How can a binder grip a surface where greasy and polar side chains lie side by side? This largely helical site on the bacterial addiction module toxin RelE mixes leucine, isoleucine and alanine with serine, histidine and charged residues. Covering hydrocarbon is generally favorable, but polar groups that lose their water need new partners.

Target sequence: MQIKKLADDYGVIAECSRILPEEYHSALIEAIAELEDNNNYITKDFPKTRLHKVTGIKWNVYRADIDKISGWRLHVKFGQDDQRIHLCQVVEGQNHDEVVKVIKRQKERFKKKDL

Starting nanobody: EVQLVESGGGLVKPGGSLRLSCAASGFPIRLYLMAWFRQAPGKEREFVSAIGILGRTEYARSVKGRFTISRDNAKNSLYLQMNSLRAEDTAVYYCAAAESHYIVDDPSEYVYWGQGTLVTVSS

Numbering is sequential along each chain, without an antibody scheme. All structures and binding outcomes here are computational estimates, and none has been measured. Each trial mutates the reference, meaning the best design so far, beginning with this nanobody.

## Trial 1

Q: Binder Pro28, in CDR1, rests against target Ser17 and His25. Binder His101, in CDR3, touches target Leu6 and Ile13 and hydrogen-bonds to Glu36 and the Leu6 backbone. How does P28Q/H101I fare against the reference?

A: It is predicted to fare worse, with no reliable placement on the target. Isoleucine cannot supply histidine's side-chain hydrogen bonds, although either mutation could be responsible.

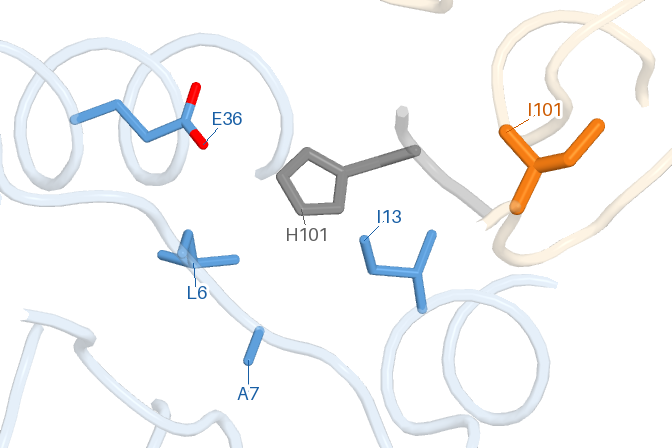
H101I is overlaid on the reference pose, with the old side chain gray, the new one orange, and target Leu6, Ala7, Ile13 and Glu36 blue. Only one of the repeated predictions is pictured each time, with dashes for its possible hydrogen bonds; the text goes by what most predictions agree on, which may be fewer bonds.

## Trial 2

Q: Binder Ile53, in CDR2, lies against target Ile13 and Ile29. Is predicted binding preserved, improved or reduced when it changes along with Pro28 in P28Q/I53W?

A: Reduced, and the modelled arrangement is uncertain. Tryptophan may be too bulky here, but its effect cannot be separated from the loss of proline.

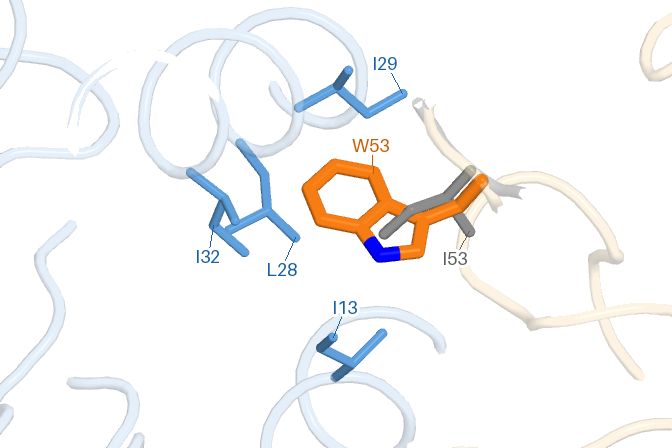
I53W is shown with target Ile13, Leu28, Ile29 and Ile32.

## Trial 3

Q: Binder Leu31, in CDR1, nestles among target Ser17, His25, Leu28 and Ile29, while binder Leu54, in CDR2, covers target Ile32 and Ala33. How does L31T/L54I alter recognition?

A: Predicted recognition worsens, and no dependable pose emerges. Both replacements branch close to the backbone and may fit these surfaces less well than leucine.

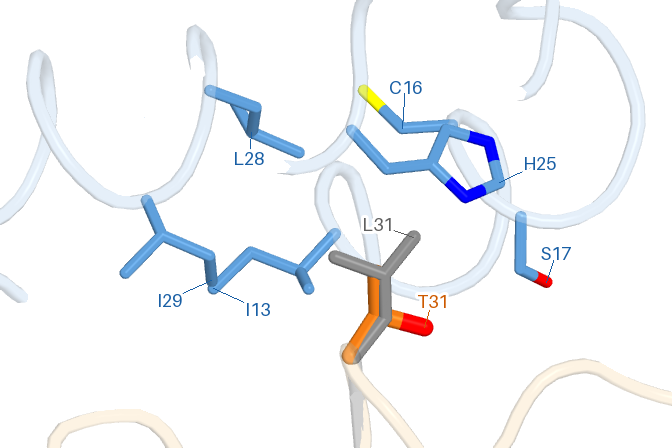
L31T is overlaid on the reference pose near target Ser17, His25, Leu28 and Ile29.

## Trial 4

Q: L31H/Y32A changes the same Leu31 and its binder neighbor Tyr32, which hydrogen-bonds to target Ser17. How does this variant compare?

A: It is computed to do worse, with its contacts unresolved. Histidine brings polarity to a partly greasy patch and alanine removes a hydrogen-bonding ring, so either could contribute.

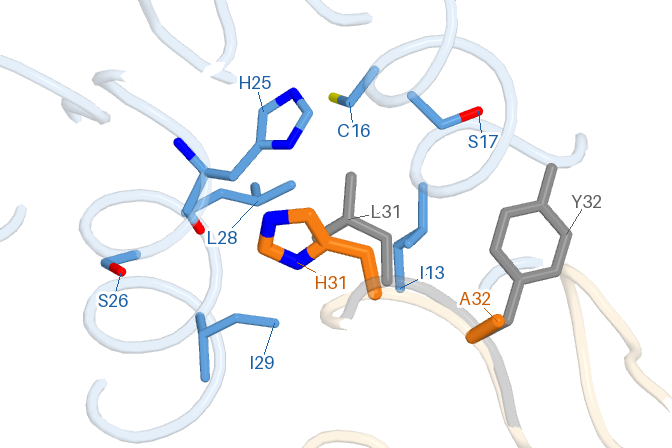
L31H/Y32A is laid onto the reference pose beside target Ser17, His25, Leu28 and Ile29.

## Trial 5

Q: P28Y/H101W puts large aromatics where the binder meets target Ser17 and His25, and target Leu6, Ile13 and Glu36, respectively. Does predicted binding hold, rise or fall?

A: It falls, and the binder cannot be placed with confidence. Tyrosine may disturb a loop shaped by proline, or tryptophan's fused rings may misplace its hydrogen-bond donor.

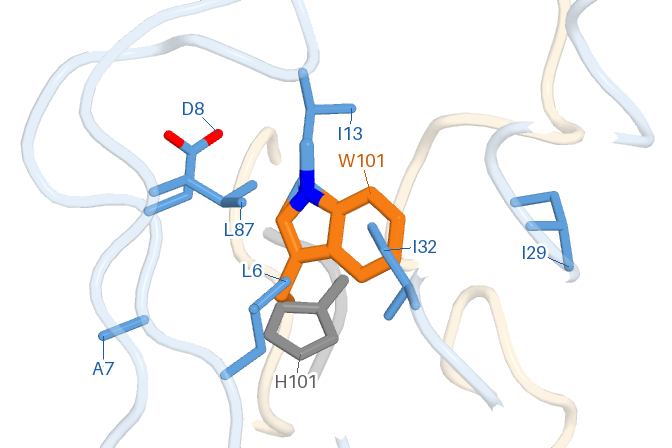
H101W appears among target residues including Leu6, Asp8, Ile13 and Ile32.

## Trial 6

Q: L54M alone replaces the binder leucine lying over target Ile32 and Ala33. What happens to recognition?

A: It worsens in the prediction, leaving no trustworthy pose. Methionine is also hydrophobic, which suggests that leucine's branched, less flexible shape matters.

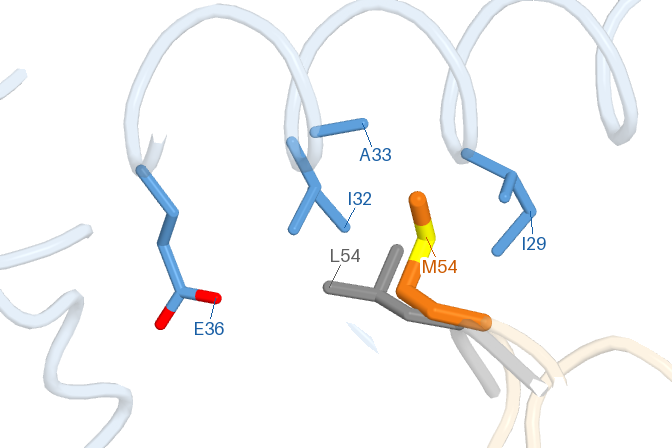
L54M is superimposed on the reference pose by target Ile29, Ile32, Ala33 and Glu36.

## Trial 7

Q: I53L/H101R changes the binder's contact with target Ile13 and Ile29, and its hydrogen-bond partner for target Leu6 and Glu36. How does it fare?

A: Worse, by prediction, and its position is uncertain. Arginine could in principle pair with glutamate but may be too long here, and leucine's different branching could also cost some fit.

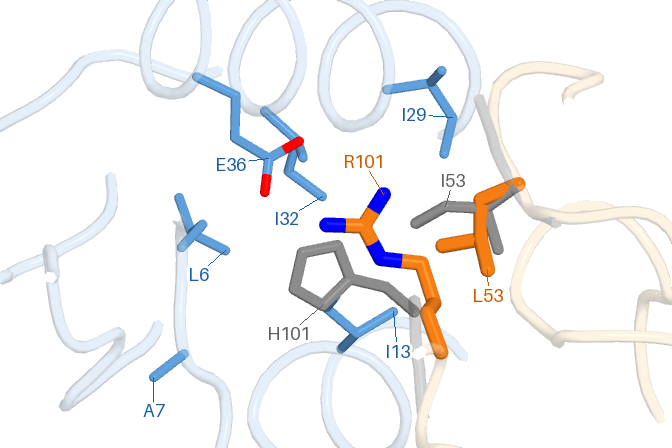
I53L/H101R is overlaid on the reference pose near target Leu6, Ile13, Ile29 and Glu36.

## Trial 8

Q: Binder Ile53 and Leu54 together cover target Ile13, Ile29, Ile32 and Ala33. Is binding expected to be preserved, improved or reduced after I53Y/L54H?

A: The prediction is reduced binding, without a reliable structure. Flat rings bearing polar groups probably match this hydrocarbon surface poorly, though neither mutation is tested alone.

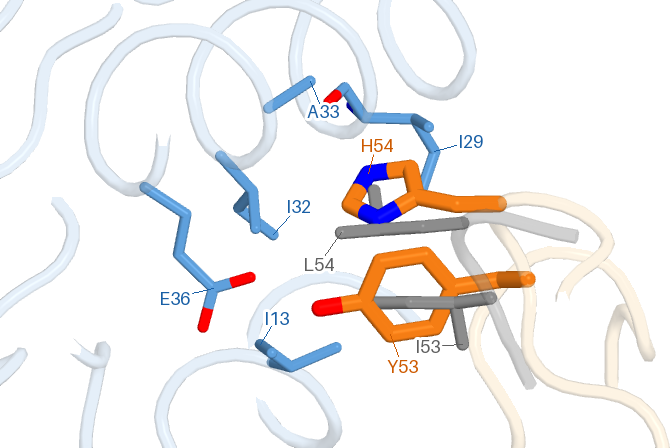
I53Y/L54H is laid onto the reference pose with target Ile13, Ile29, Ile32 and Ala33.

## Trial 9

Q: Binder Pro28 and Leu31 both touch target Ser17 and His25, and the leucine also reaches target Leu28 and Ile29. How does P28L/L31M affect recognition?

A: Computed recognition declines, and no clear pose is found. Both side chains remain nonpolar, so a change in shape or flexibility is a plausible cause.

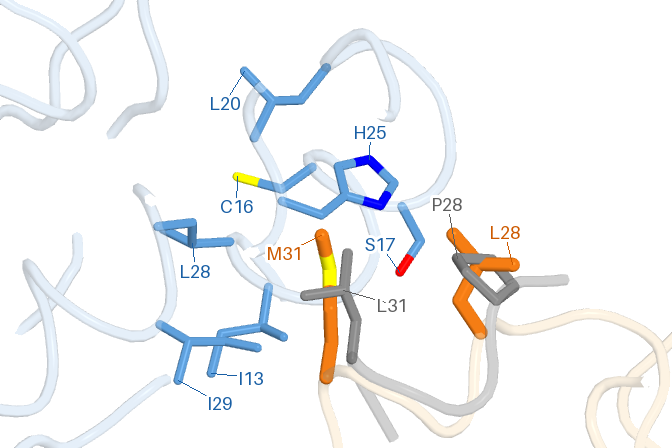
P28L/L31M is shown with target residues including Ser17, Leu20, His25 and Ile29.

## Trial 10

Q: H101K changes only the binder histidine that links target Glu36 and the Leu6 backbone. How does it compare with the reference?

A: It is predicted to fare worse, with no dependable contacts to inspect. A positive charge near Glu36 is apparently no substitute for a ring that both packs and hydrogen-bonds.

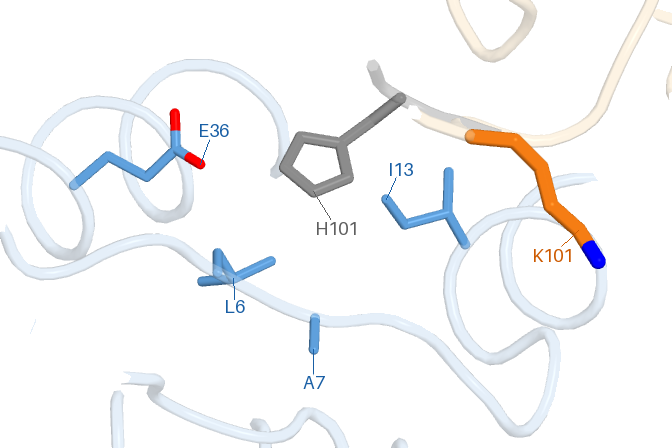
H101K is superimposed on the reference pose beside target Leu6, Ala7, Ile13 and Glu36.

## Trial 11

Q: L31I swaps the binder leucine among target Ser17, His25, Leu28 and Ile29 for its isomer. Is modelled binding maintained, strengthened or weakened?

A: Weakened, and the predicted placement is unreliable. Size and greasiness hardly change, so this position seems sensitive to where the side chain branches.

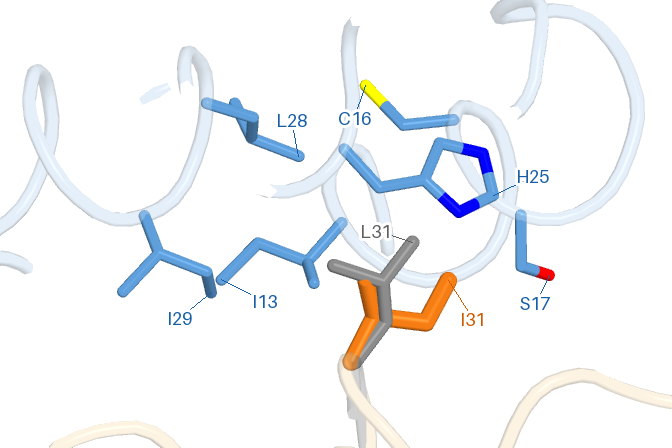
L31I is overlaid on the reference pose among target Cys16, Ser17, His25, Leu28 and Ile29.

## Trial 12

Q: Binder Pro28 sits against target Ser17 and His25, while binder Tyr102, in CDR3, only grazes target Leu6 and Arg84. How does P28L/Y102Q alter recognition?

A: Predicted recognition is about unchanged, and the starting design remains the reference. Binder Leu28 meets target Glu22, Gln102 brushes target Leu6, and binder Arg30 stops leaning on target His25. The gains and losses may roughly cancel.

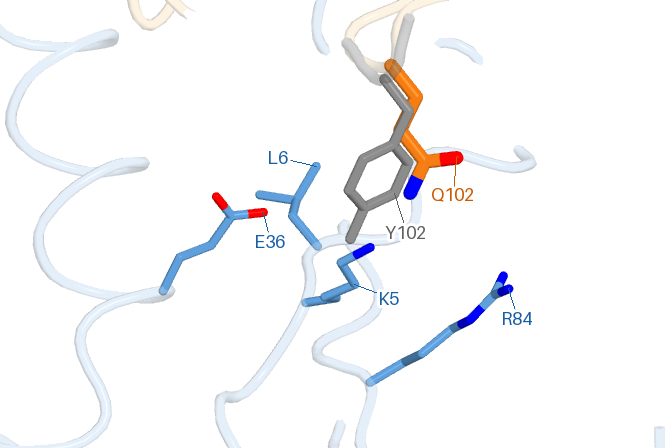
Y102Q is shown with target Lys5, Leu6, Glu36 and Arg84.

## Trial 13

Q: Binder Arg30, in CDR1, lies against target His25 and hydrogen-bonds to Ser26. How does R30I fare?

A: It is predicted to fare better and becomes the reference. Ile30 exchanges those contacts for one with target Ile29. Covering this hydrophobic side chain may be worth more than a hydrogen bond from a flexible arginine, for which water competes.

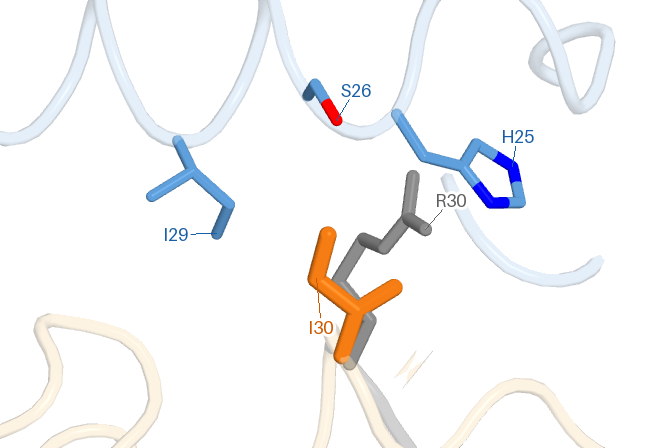
R30I appears beside target His25, Ser26 and Ile29.

## Trial 14

Q: Binder Arg56, in CDR2, makes only glancing contact with target Glu36. Is predicted binding preserved, improved or reduced following R56I?

A: Roughly preserved, and the mutation is not carried forward. Ile56 finds no lasting partner on the target, and the arginine probably contributes little in this reference.

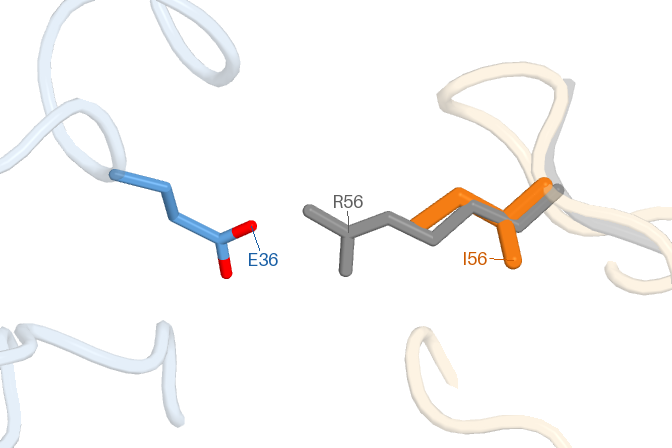
R56I is shown with target Glu36.

## Trial 15

Q: Binder Tyr32 now simply rests against target Ser17, while binder Asp105, in CDR3, has no consistent target contact. How does Y32F/D105T change recognition?

A: Predicted recognition improves, and both mutations join the reference. Phe32 keeps the Ser17 contact, suggesting that the hydroxyl is dispensable, and Thr105 likewise lacks a steady partner. The contacts do not explain the gain, and neither mutation can be credited alone.

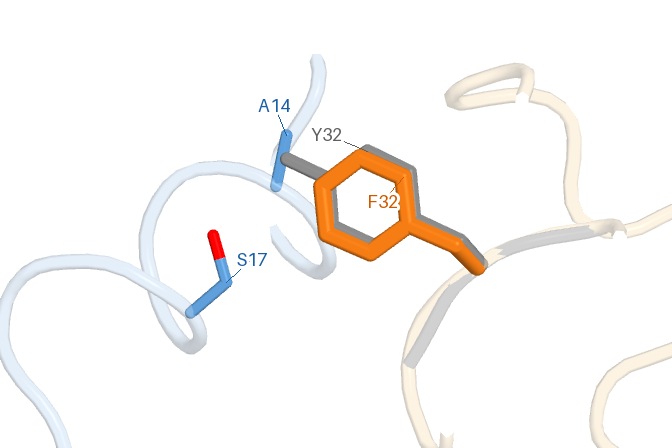
Y32F appears next to target Ala14 and Ser17.

## Trial 16

Q: Binder His101 now touches target Leu6, Ala7, Asp8 and Ile13 and hydrogen-bonds to the Leu6 backbone. Nearby binder Ile103 makes no persistent target contact. How does H101Y/I103V compare?

A: It is computed to do better and becomes the reference. Tyr101 fits against target Leu6, Ile13, Ile32 and Glu36 and hydrogen-bonds to Glu36, while Val103 stays unengaged. Binder Ile53 gains contact with target Ile13, and binder Tyr102 gains a hydrogen bond to target Arg84. Tyrosine plausibly suits this spot by covering hydrocarbon with its ring and reaching the carboxylate with its hydroxyl, although valine may help indirectly.

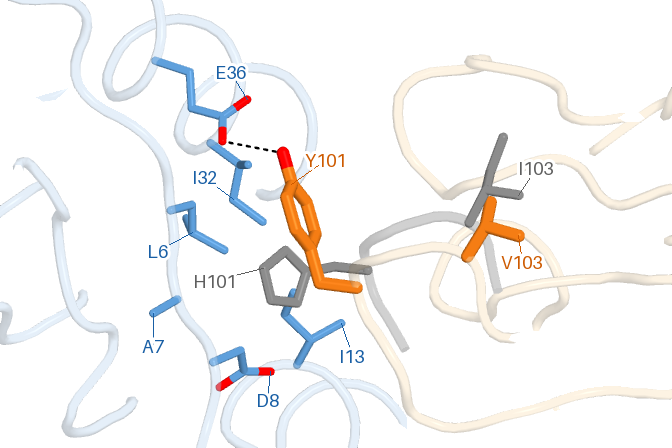
H101Y/I103V is shown with target Leu6, Ala7, Asp8, Ile13, Ile32 and Glu36.

## Trial 17

Q: P28R/T105D replaces the binder proline against target Ser17 and His25 and restores aspartate at 105, which has no regular target partner. Does predicted binding hold, rise or fall?

A: It falls, so the reference stands. Arg28 only skims target Glu22, and Asp105 remains unengaged. Binder Phe32 loses target Ser17, and Tyr101 loses its packing against target Ile32 and Glu36. Binder Glu99 gains a hydrogen bond to target Ser17, and binder Tyr102 meets target Ala7 and bonds to the Asp8 backbone. These gains apparently fail to offset the lost packing, and either mutation could drive the shift.

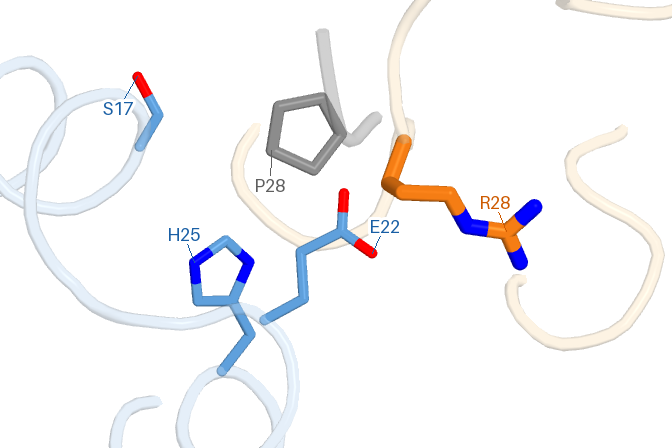
P28R appears with target Ser17, Glu22 and His25.

## Trial 18

Q: Binder Arg56 now forms a salt bridge with target Glu36, and binder Glu99, in CDR3, rests on target Ala14. How does R56E/E99D alter recognition?

A: Predicted recognition worsens greatly, and neither mutation is kept. Glu56 has no stable target contact, Asp99 still touches Ala14, and binder Tyr102 loses its packing against target Leu6. Since removing a loosely engaged Arg56 was tolerated earlier, the likely cost is breaking the newer salt bridge and putting like charges near each other. The shorter side chain at 99 may also contribute.

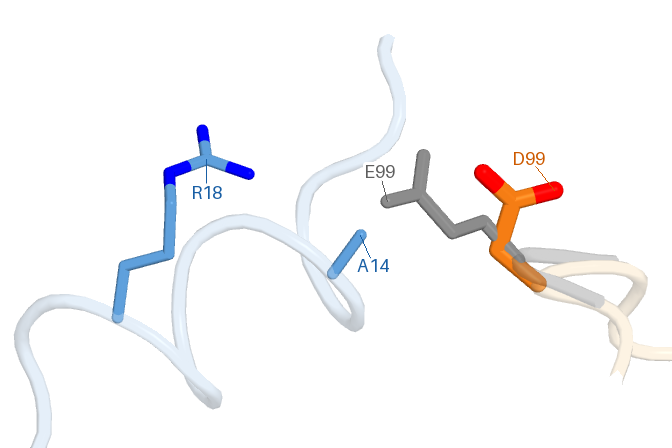
E99D is shown beside target Ala14 and Arg18.

## What the predictions favor

The best design comes from trial 16, carries R30I/Y32F/H101Y/I103V/D105T, and ranks far above the start, with a confidently predicted interface.

Its sequence: EVQLVESGGGLVKPGGSLRLSCAASGFPIILFLMAWFRQAPGKEREFVSAIGILGRTEYARSVKGRFTISRDNAKNSLYLQMNSLRAEDTAVYYCAAAESYYVVTDPSEYVYWGQGTLVTVSS

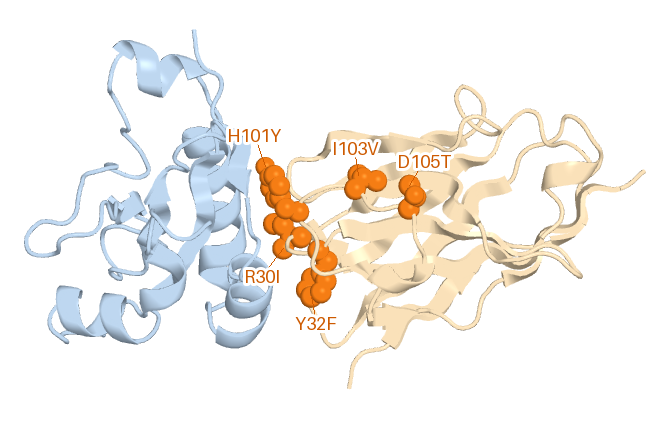
The whole final complex shows the target in pale blue and the binder in pale orange, with side chains that differ from the start as orange spheres.

The predictions favor closely fitted nonpolar side chains over the target's helices. In CDR1, Leu31 sits among target Cys16, Ser17, His25, Leu28 and Ile29, flanked by binder Pro28, Ile30 and Phe32. In CDR2, Ile53 covers target Ile13 and Ile29, and Leu54 covers target Ile32 and Ala33. Shape appears to matter, since even L31I and L54M each do worse.

Where the surface turns polar, the favored residues offer matching partners. Binder Tyr101 combines hydrophobic packing with a hydrogen bond to target Glu36, which also pairs with binder Arg56. Binder Tyr102 hydrogen-bonds to target Arg84 and the Leu6 backbone, while binder Glu99 rests on target Ala14.

The predictions argue against replacing the leucines at 31 and 54 or putting lysine at 101. Less certainly, because these mutations come in pairs, they disfavor large rings at 53, glutamine, tyrosine or arginine at 28, isoleucine, tryptophan or arginine at 101, and a negative charge at 56 facing target Glu36.